Changing a nanobody against a HicB family protein from Methanoculleus

The target is a predicted nuclease of the RNase H fold, HicB family, from Methanoculleus, possibly a single domain of it. The site spans a strand surface including W16, Y26, S27 and Q28, a loop with P23 and G24, and a helix face running from N38 to E53.

Target sequence: MEFTVVIQKAEEGGFWAEVPALPGCYSQGETVEETLENIREAIEGHVEALRQEGQGVPPEEDLIIGRVRVSEGVA

Starting nanobody: EVQLVESGGGLVQPGGSLRLSCAASGRTDSIISMGWFRQAPGQEREFVALIISKFDRADYSDSAKGRFTISRDNAKNTVYLQMNSLKPEDTGVYFCAASAYDGKYRYYWGQGTQVTVSS

This is the structural model for those sequences.
Amino acid sequence: MEFTVVIQKAEEGGFWAEVPALPGCYSQGETVEETLENIREAIEGHVEALRQEGQGVPPEEDLIIGRVRVSEGVA
Amino acid sequence: EVQLVESGGGLVQPGGSLRLSCAASGRTDSIISMGWFRQAPGQEREFVALIISKFDRADYSDSAKGRFTISRDNAKNTVYLQMNSLKPEDTGVYFCAASAYDGKYRYYWGQGTQVTVSS
Repeated sequence: MEFTVVIQKAEEGGFWAEVPALPGCYSQGETVEETLENIREAIEGHVEALRQEGQGVPPEEDLIIGRVRVSEGVA
Repeated sequence: EVQLVESGGGLVQPGGSLRLSCAASGRTDSIISMGWFRQAPGQEREFVALIISKFDRADYSDSAKGRFTISRDNAKNTVYLQMNSLKPEDTGVYFCAASAYDGKYRYYWGQGTQVTVSS
């Protein structure tokens, strides 16, 4: 199965990742590659924890990721 | 290996407040995040809040936003959930959860603490 992950660069350096379909599933890393490896393991652990509690894994609903351009304010 | 012990649950009237605590022990230096889930009878366990250690960043479920605040005392490896404006719908067992990494990602649950909101 596949999950969409969202990775953001931290202001202090490094990265963190979240999984829209799995609220509360996060990981972090010093590089994007490390962060991806860590979120994969985090997803596996999160899914295992849900199953151990008798819960199903939520399906990834229709997810659209877009970018929009906006005007910058002027002072 | 990480162990989690919750405390602070109880019976409270609607509109009241409770503060939950979760103390972590063991390999606490490997913890990446700590947080709270809850489960009402006959329902699936649902996310409430978590805090990410490296960035001191908190995230909340929609039901918790504006009413609950998660915080952490790094010196004690303890997280707190301040729950305000409690409603009967908040009734359930609140589980502490932690994720940890020391070459492999692991997920840990506490035993849970009961919160009952009722007149």

Numbering is sequential along each chain, with no antibody scheme. All structures and binding effects here are computed, and none is measured. Changes are always in the binder, and each variant is compared with the baseline, the best design so far. The starting nanobody has no reliable pose, so its contacts are unknown.

The first variant combines K54S and F55I in CDR2 with K104G in CDR3, removing positive charges and an aromatic ring. Computed binding goes down, and no dependable pose emerges to explain why.

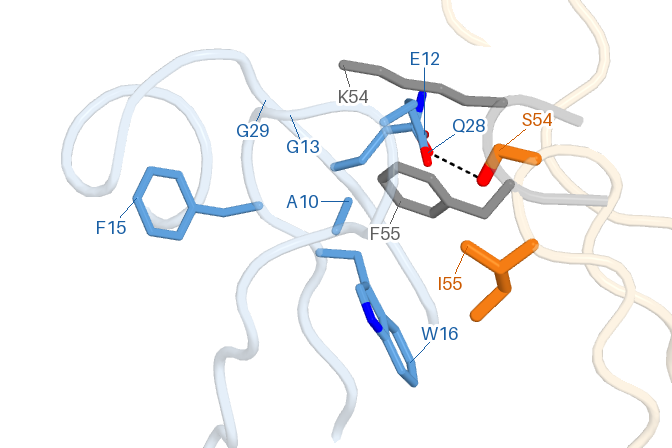
F55I and K54S near target E12, W16 and Q28, with old side chains gray, new ones orange and target residues blue. Here and below, any dashes link polar atoms that lie close in one sampled model; the text goes by what most predictions agree on, which may be fewer bonds.

Next, I52W and D59Y put large aromatics into CDR2, while Y105R trades one in CDR3 for a charge. The variant is predicted to bind worse. Its placement is uncertain, and the starting design stays the baseline.

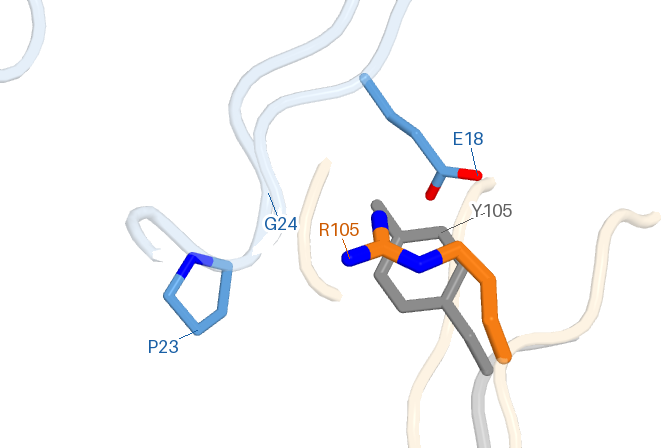
Y105R with target E18, P23 and G24, the old binder laid onto the new pose.

R57H shortens a basic CDR2 side chain and Y107W enlarges a CDR3 ring. The pair is predicted to be about neutral. The pose remains unresolved, and neither change is kept.

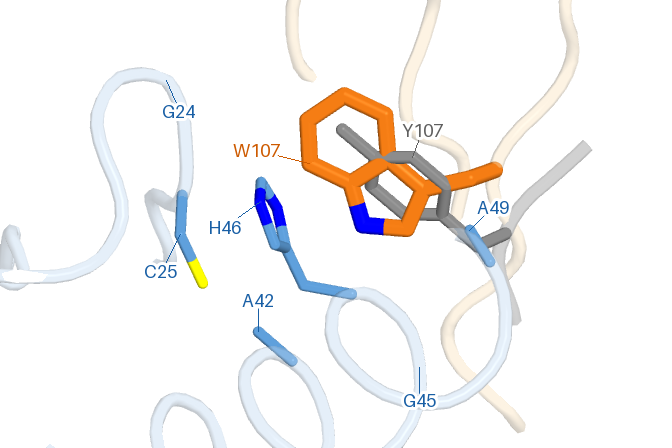
Y107W near target G45, H46 and A49.

I52L, K54L and F55V give CDR2 a cluster of aliphatic side chains. This variant is predicted to bind more weakly, again without a settled pose. Extra hydrophobic character in this loop does not appear to be enough.

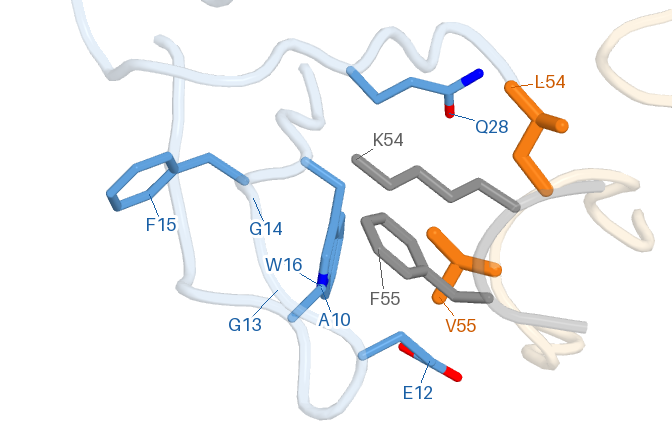
F55V and K54L near target E12, W16 and Q28.

K54L is now paired with I32Y in CDR1 and Y107Q in CDR3, adding a ring in one loop and removing one in another. The set is predicted to be deleterious, with no trustworthy contacts to interpret.

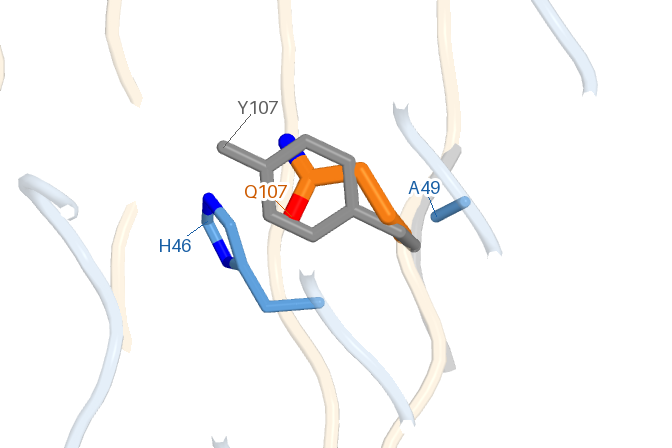
Y107Q with target H46 and A49, the old binder laid onto the new pose.

K54H, Y101G and K104F swap lysines for rings and strip a CDR3 side chain. Computed binding goes down and the pose stays uncertain. Every variant replacing K54 has fared worse, though always with other changes that could be responsible.

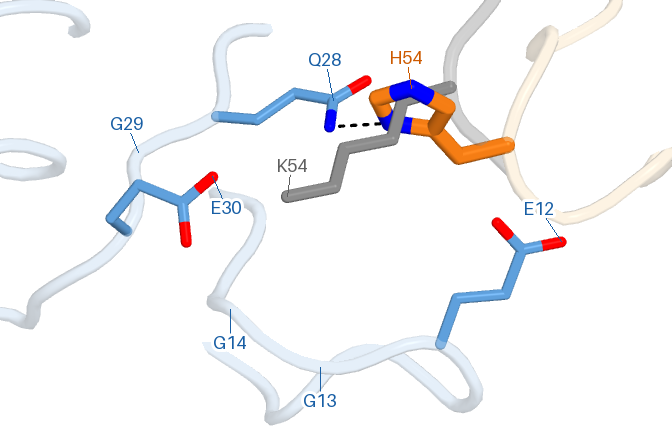
K54H near target E12, Q28 and E30.

I32D places an acid in CDR1, while I52L and S53V alter adjacent CDR2 positions. The variant is predicted to bind better and becomes the baseline, now with a credible pose. L52 rests against target Y26, D32 grazes target Q28, and V53 makes no lasting contact. Leucine plausibly suits the tyrosine's flat ring, but I52L also appeared in an earlier unfavorable set, so it cannot take the credit alone.

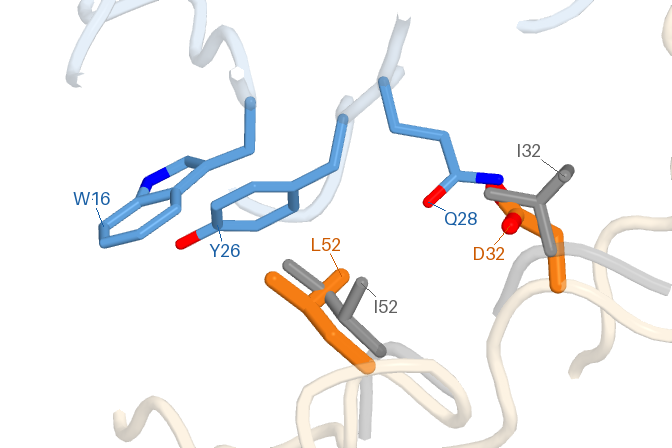
I52L and I32D with target W16, Y26 and Q28.

F55N, Y101I and Y105R follow. In the baseline, F55 lies against target A10 and Q28, Y101 hydrogen bonds to target N38, and Y105 covers target S27, N38, E41 and A42. The variant is predicted to bind far more weakly, and the pose is no longer reliable. Putting polar groups in place of the rings at 55 and 105 may cost nonpolar contact on both strand and helix.

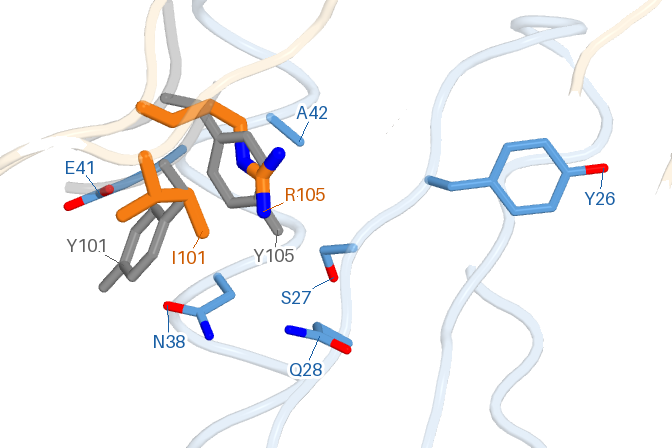
Y105R and Y101I with target S27, N38, E41 and A42, the variant laid onto the earlier pose.

L52G, R57L and D59G all fall in CDR2. L52 touches target Y26 and R57 touches target W16, while D59 hydrogen bonds to Y26 but sits near the like charge of target E18. Computed binding goes down, leaving no clear pose. The glycines probably uncover Y26 and loosen the loop.

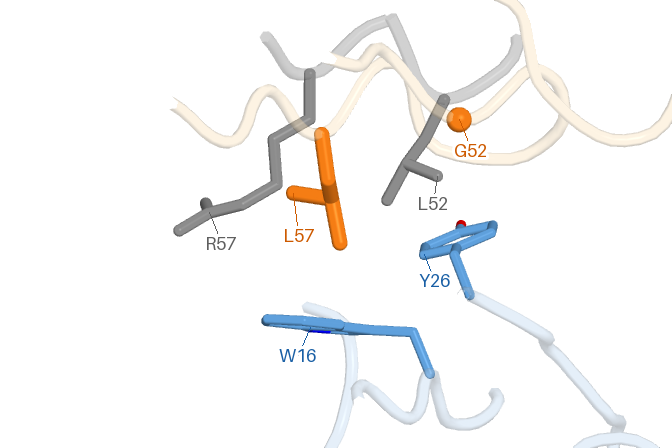
L52G and R57L with target W16 and Y26.

D59V replaces the same aspartate, alongside S99L at a CDR3 position with no stable contact. The pair is predicted to be beneficial and is carried forward. V59 meets target W16 and Y26, and L99 reaches target A42, which Y105 stops touching. Binder D32 gains hydrogen bonds to target S27 and Q28, and framework F47 settles against Y26. Nonpolar contact and relief from repulsion by E18 likely outweigh the lost D59 hydrogen bond.

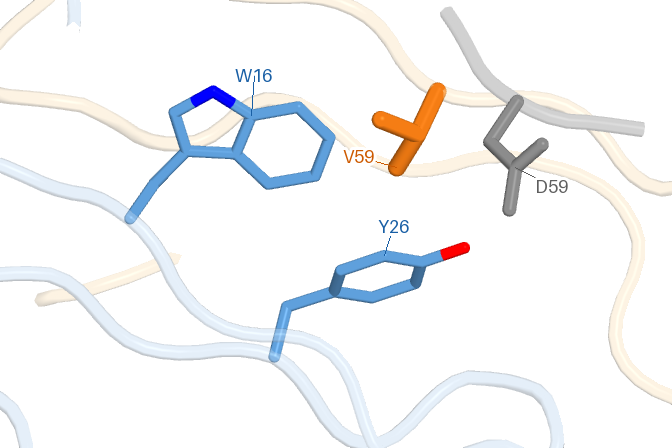
D59V with target W16 and Y26.

The next changes are D32E, Y101R and Y107N. D32 holds its bonds to target S27 and Q28, Y101 only brushes target E41, and Y107 lies along target G45 and H46, hydrogen bonding to the histidine. Computed binding drops sharply and the pose becomes doubtful. Glutamate may be too long for the aspartate's bonds, and asparagine too small to cover the helix.

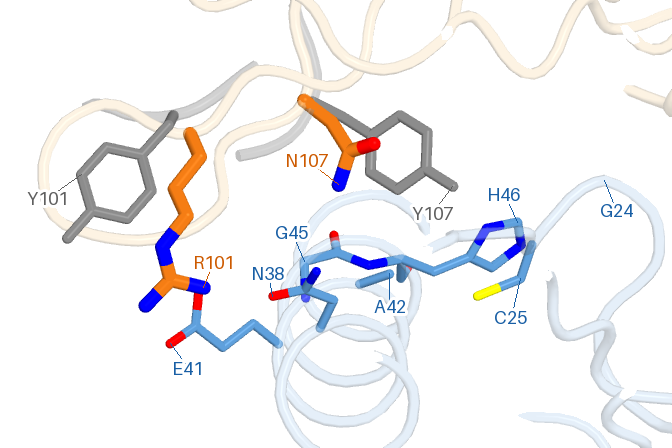
Y107N and Y101R with target E41, G45 and H46, the variant laid onto the earlier pose.

D32Y, L52H and V59W put rings in place of that hydrogen-bonding aspartate and the aliphatic residues touching target W16 and Y26. The variant is predicted to bind much worse, with no convincing placement. Crowding of the strand surface and loss of the D32 bonds are both possible causes.

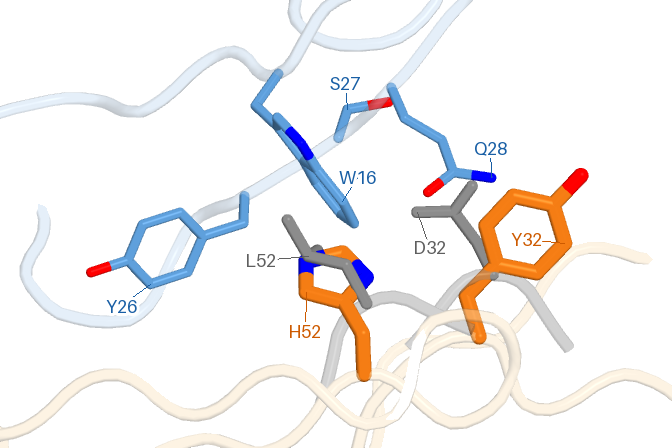
D32Y and L52H with target W16, Y26, S27 and Q28.

F55L, D102G and Y107W come next. F55 lies over target E12, G13, G14 and Q28, D102 has no persistent partner, and Y107 contacts target G45 and H46. The variant is predicted to bind more tightly and becomes the baseline. L55 touches target A10, E12, W16 and Q28, and both it and binder K54 form backbone hydrogen bonds with Q28. W107 meets target A49, while G102 makes no steady contact. Binder Y105 regains target A42, but D32 loses its bond to target S27 and framework F37 leaves target G24 and H46. Leucine may let CDR2 sit closer to the strand, although no change is isolated.

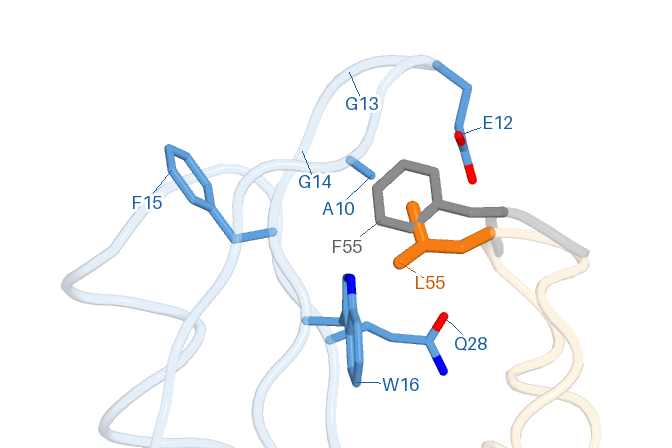
F55L with target A10, E12, W16 and Q28.

R57L, Y101L and Y105L introduce leucines. R57 has a salt bridge with target E12 and leans on target W16, Y101 skims target E41, and Y105 touches target E41 and A42. Computed binding goes up, and all are retained. L57 keeps W16, L105 keeps E41, L101 has no regular partner, and binder D32 recovers its bond to target S27. The salt bridge seems dispensable, and the earlier setback with R57L may have come from the accompanying glycines. The contacts explain little of the gain itself.

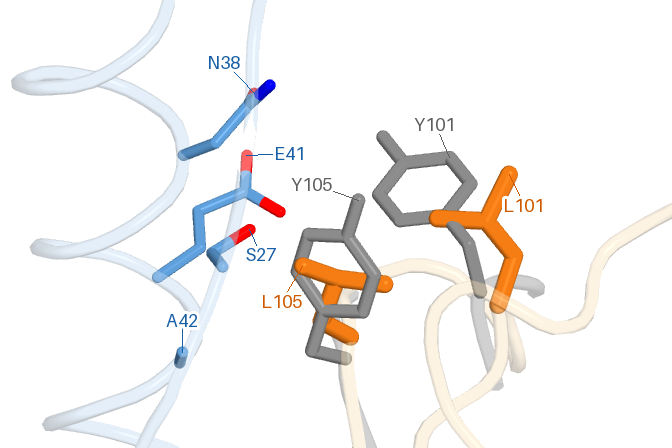
Y105L and Y101L with target S27, N38, E41 and A42.

V59D, L105Y and W107Y restore starting residues at positions that touch target Y26, E41 and A49, respectively. The reversal is predicted to be deleterious. D59 hydrogen bonds to Y26 but is again close to target E18. Y105 finds no stable partner, and Y107 contacts target G45 and bonds to the backbone of target G24. Binder L52 gains target S27 and Q28, but L50 loses G24 and K54 loses its backbone bond to Q28. The new hydrogen bonds apparently do not make up for these losses and the returning repulsion.

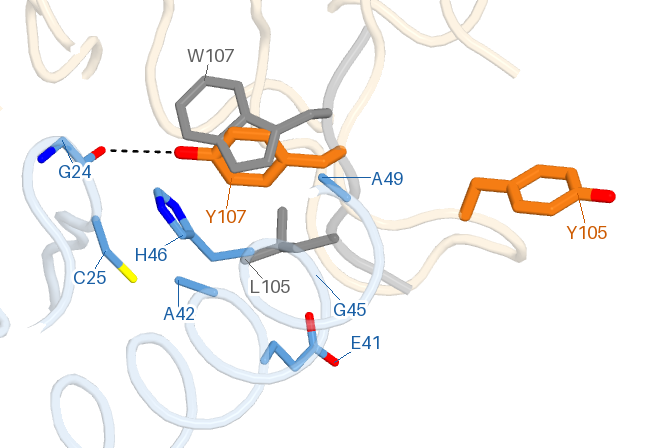
W107Y and L105Y with target G24, E41, G45 and A49.

S33T, L57H and L105I alter a CDR1 serine with no steady contact and the leucines on target W16 and E41. The set is predicted to be roughly neutral, so the baseline stands. T33 reaches target Y26, H57 keeps W16, and I105 loses E41, while binder L101 picks up target N38. Gains and losses may cancel, and position 57 seems to accept different side chains against the tryptophan.

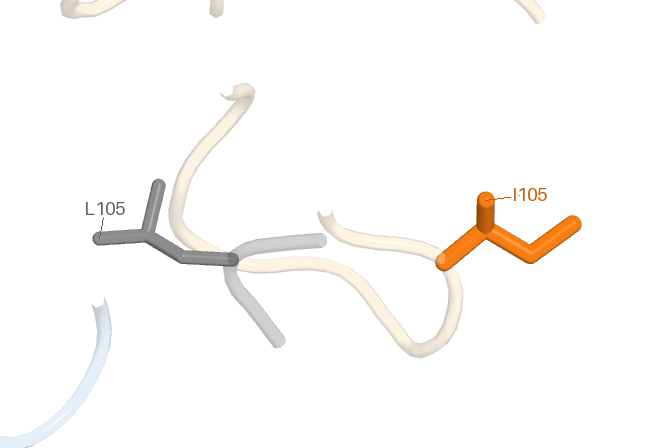
L105I, with the old binder laid onto the new pose and no target residue close enough to draw.

L50N and L55E make CDR2 more polar. L50 sits against target G24 and Y26, and L55 against target A10, W16 and Q28. Computed binding goes down steeply, and no firm pose survives. Burying polar groups on these surfaces is probably costly, and target E12 could repel the glutamate.

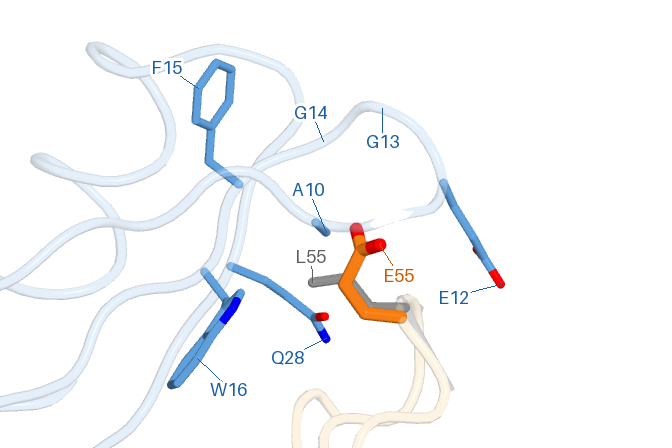
L55E with target A10, E12, W16 and Q28.

D32E, L52D and L57D lengthen the acid bonded to target S27 and Q28 and add acids where L52 touches target W16 and Y26 and L57 touches W16. The variant is predicted to bind far worse and cannot be placed with confidence. Carboxylates likely pay heavily for shedding water against aromatic rings, especially with target E12 and E18 nearby.

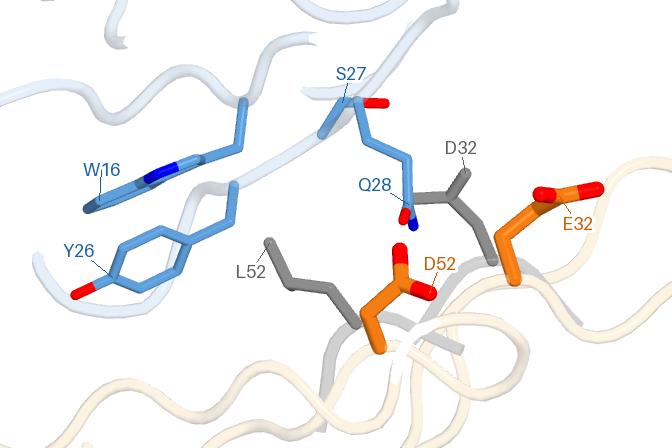
L52D and D32E with target W16, Y26, S27 and Q28, the variant laid onto the earlier pose.

The best design overall carries I32D, I52L, S53V, F55L, R57L, D59V, S99L, Y101L, D102G, Y105L and Y107W. It is predicted to bind far better than the start, with moderate confidence in the modelled interface.

Final nanobody: EVQLVESGGGLVQPGGSLRLSCAASGRTDSIDSMGWFRQAPGQEREFVALILVKLDLAVYSDSAKGRFTISRDNAKNTVYLQMNSLKPEDTGVYFCAALALGGKLRWYWGQGTQVTVSS

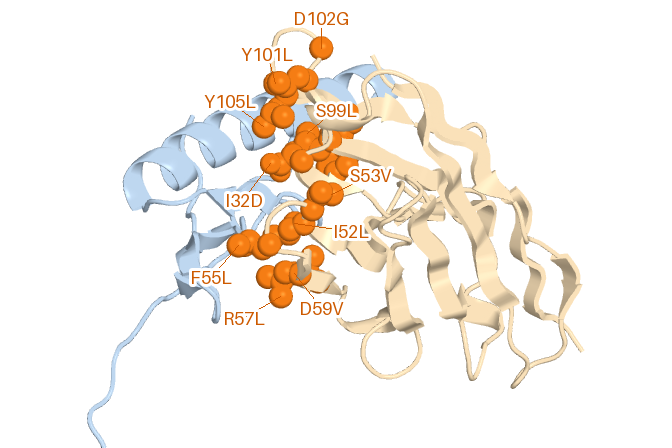
The final complex, with the target pale blue, the binder pale orange and side chains that differ from the start as orange spheres.

The predictions favor a nonpolar CDR2 surface over target W16 and Y26, with leucines at binder positions 50, 52, 55 and 57 and valine at 59, supported by framework F47. At the strand edge, they favor a short aspartate at 32 bonding to target S27 and Q28, with K54 and L55 making backbone bonds to Q28. Along the helix, binder L99, L105 and W107 cover target A42, E41 and A49, and framework R45 forms a salt bridge with target E53.

The predictions disfavor acids in the nonpolar CDR2 patch, glycine or rings at 52 and 59, longer side chains at 32, and glutamine or asparagine at 107. Because changes always came in groups, these preferences are inferences from the combinations tried.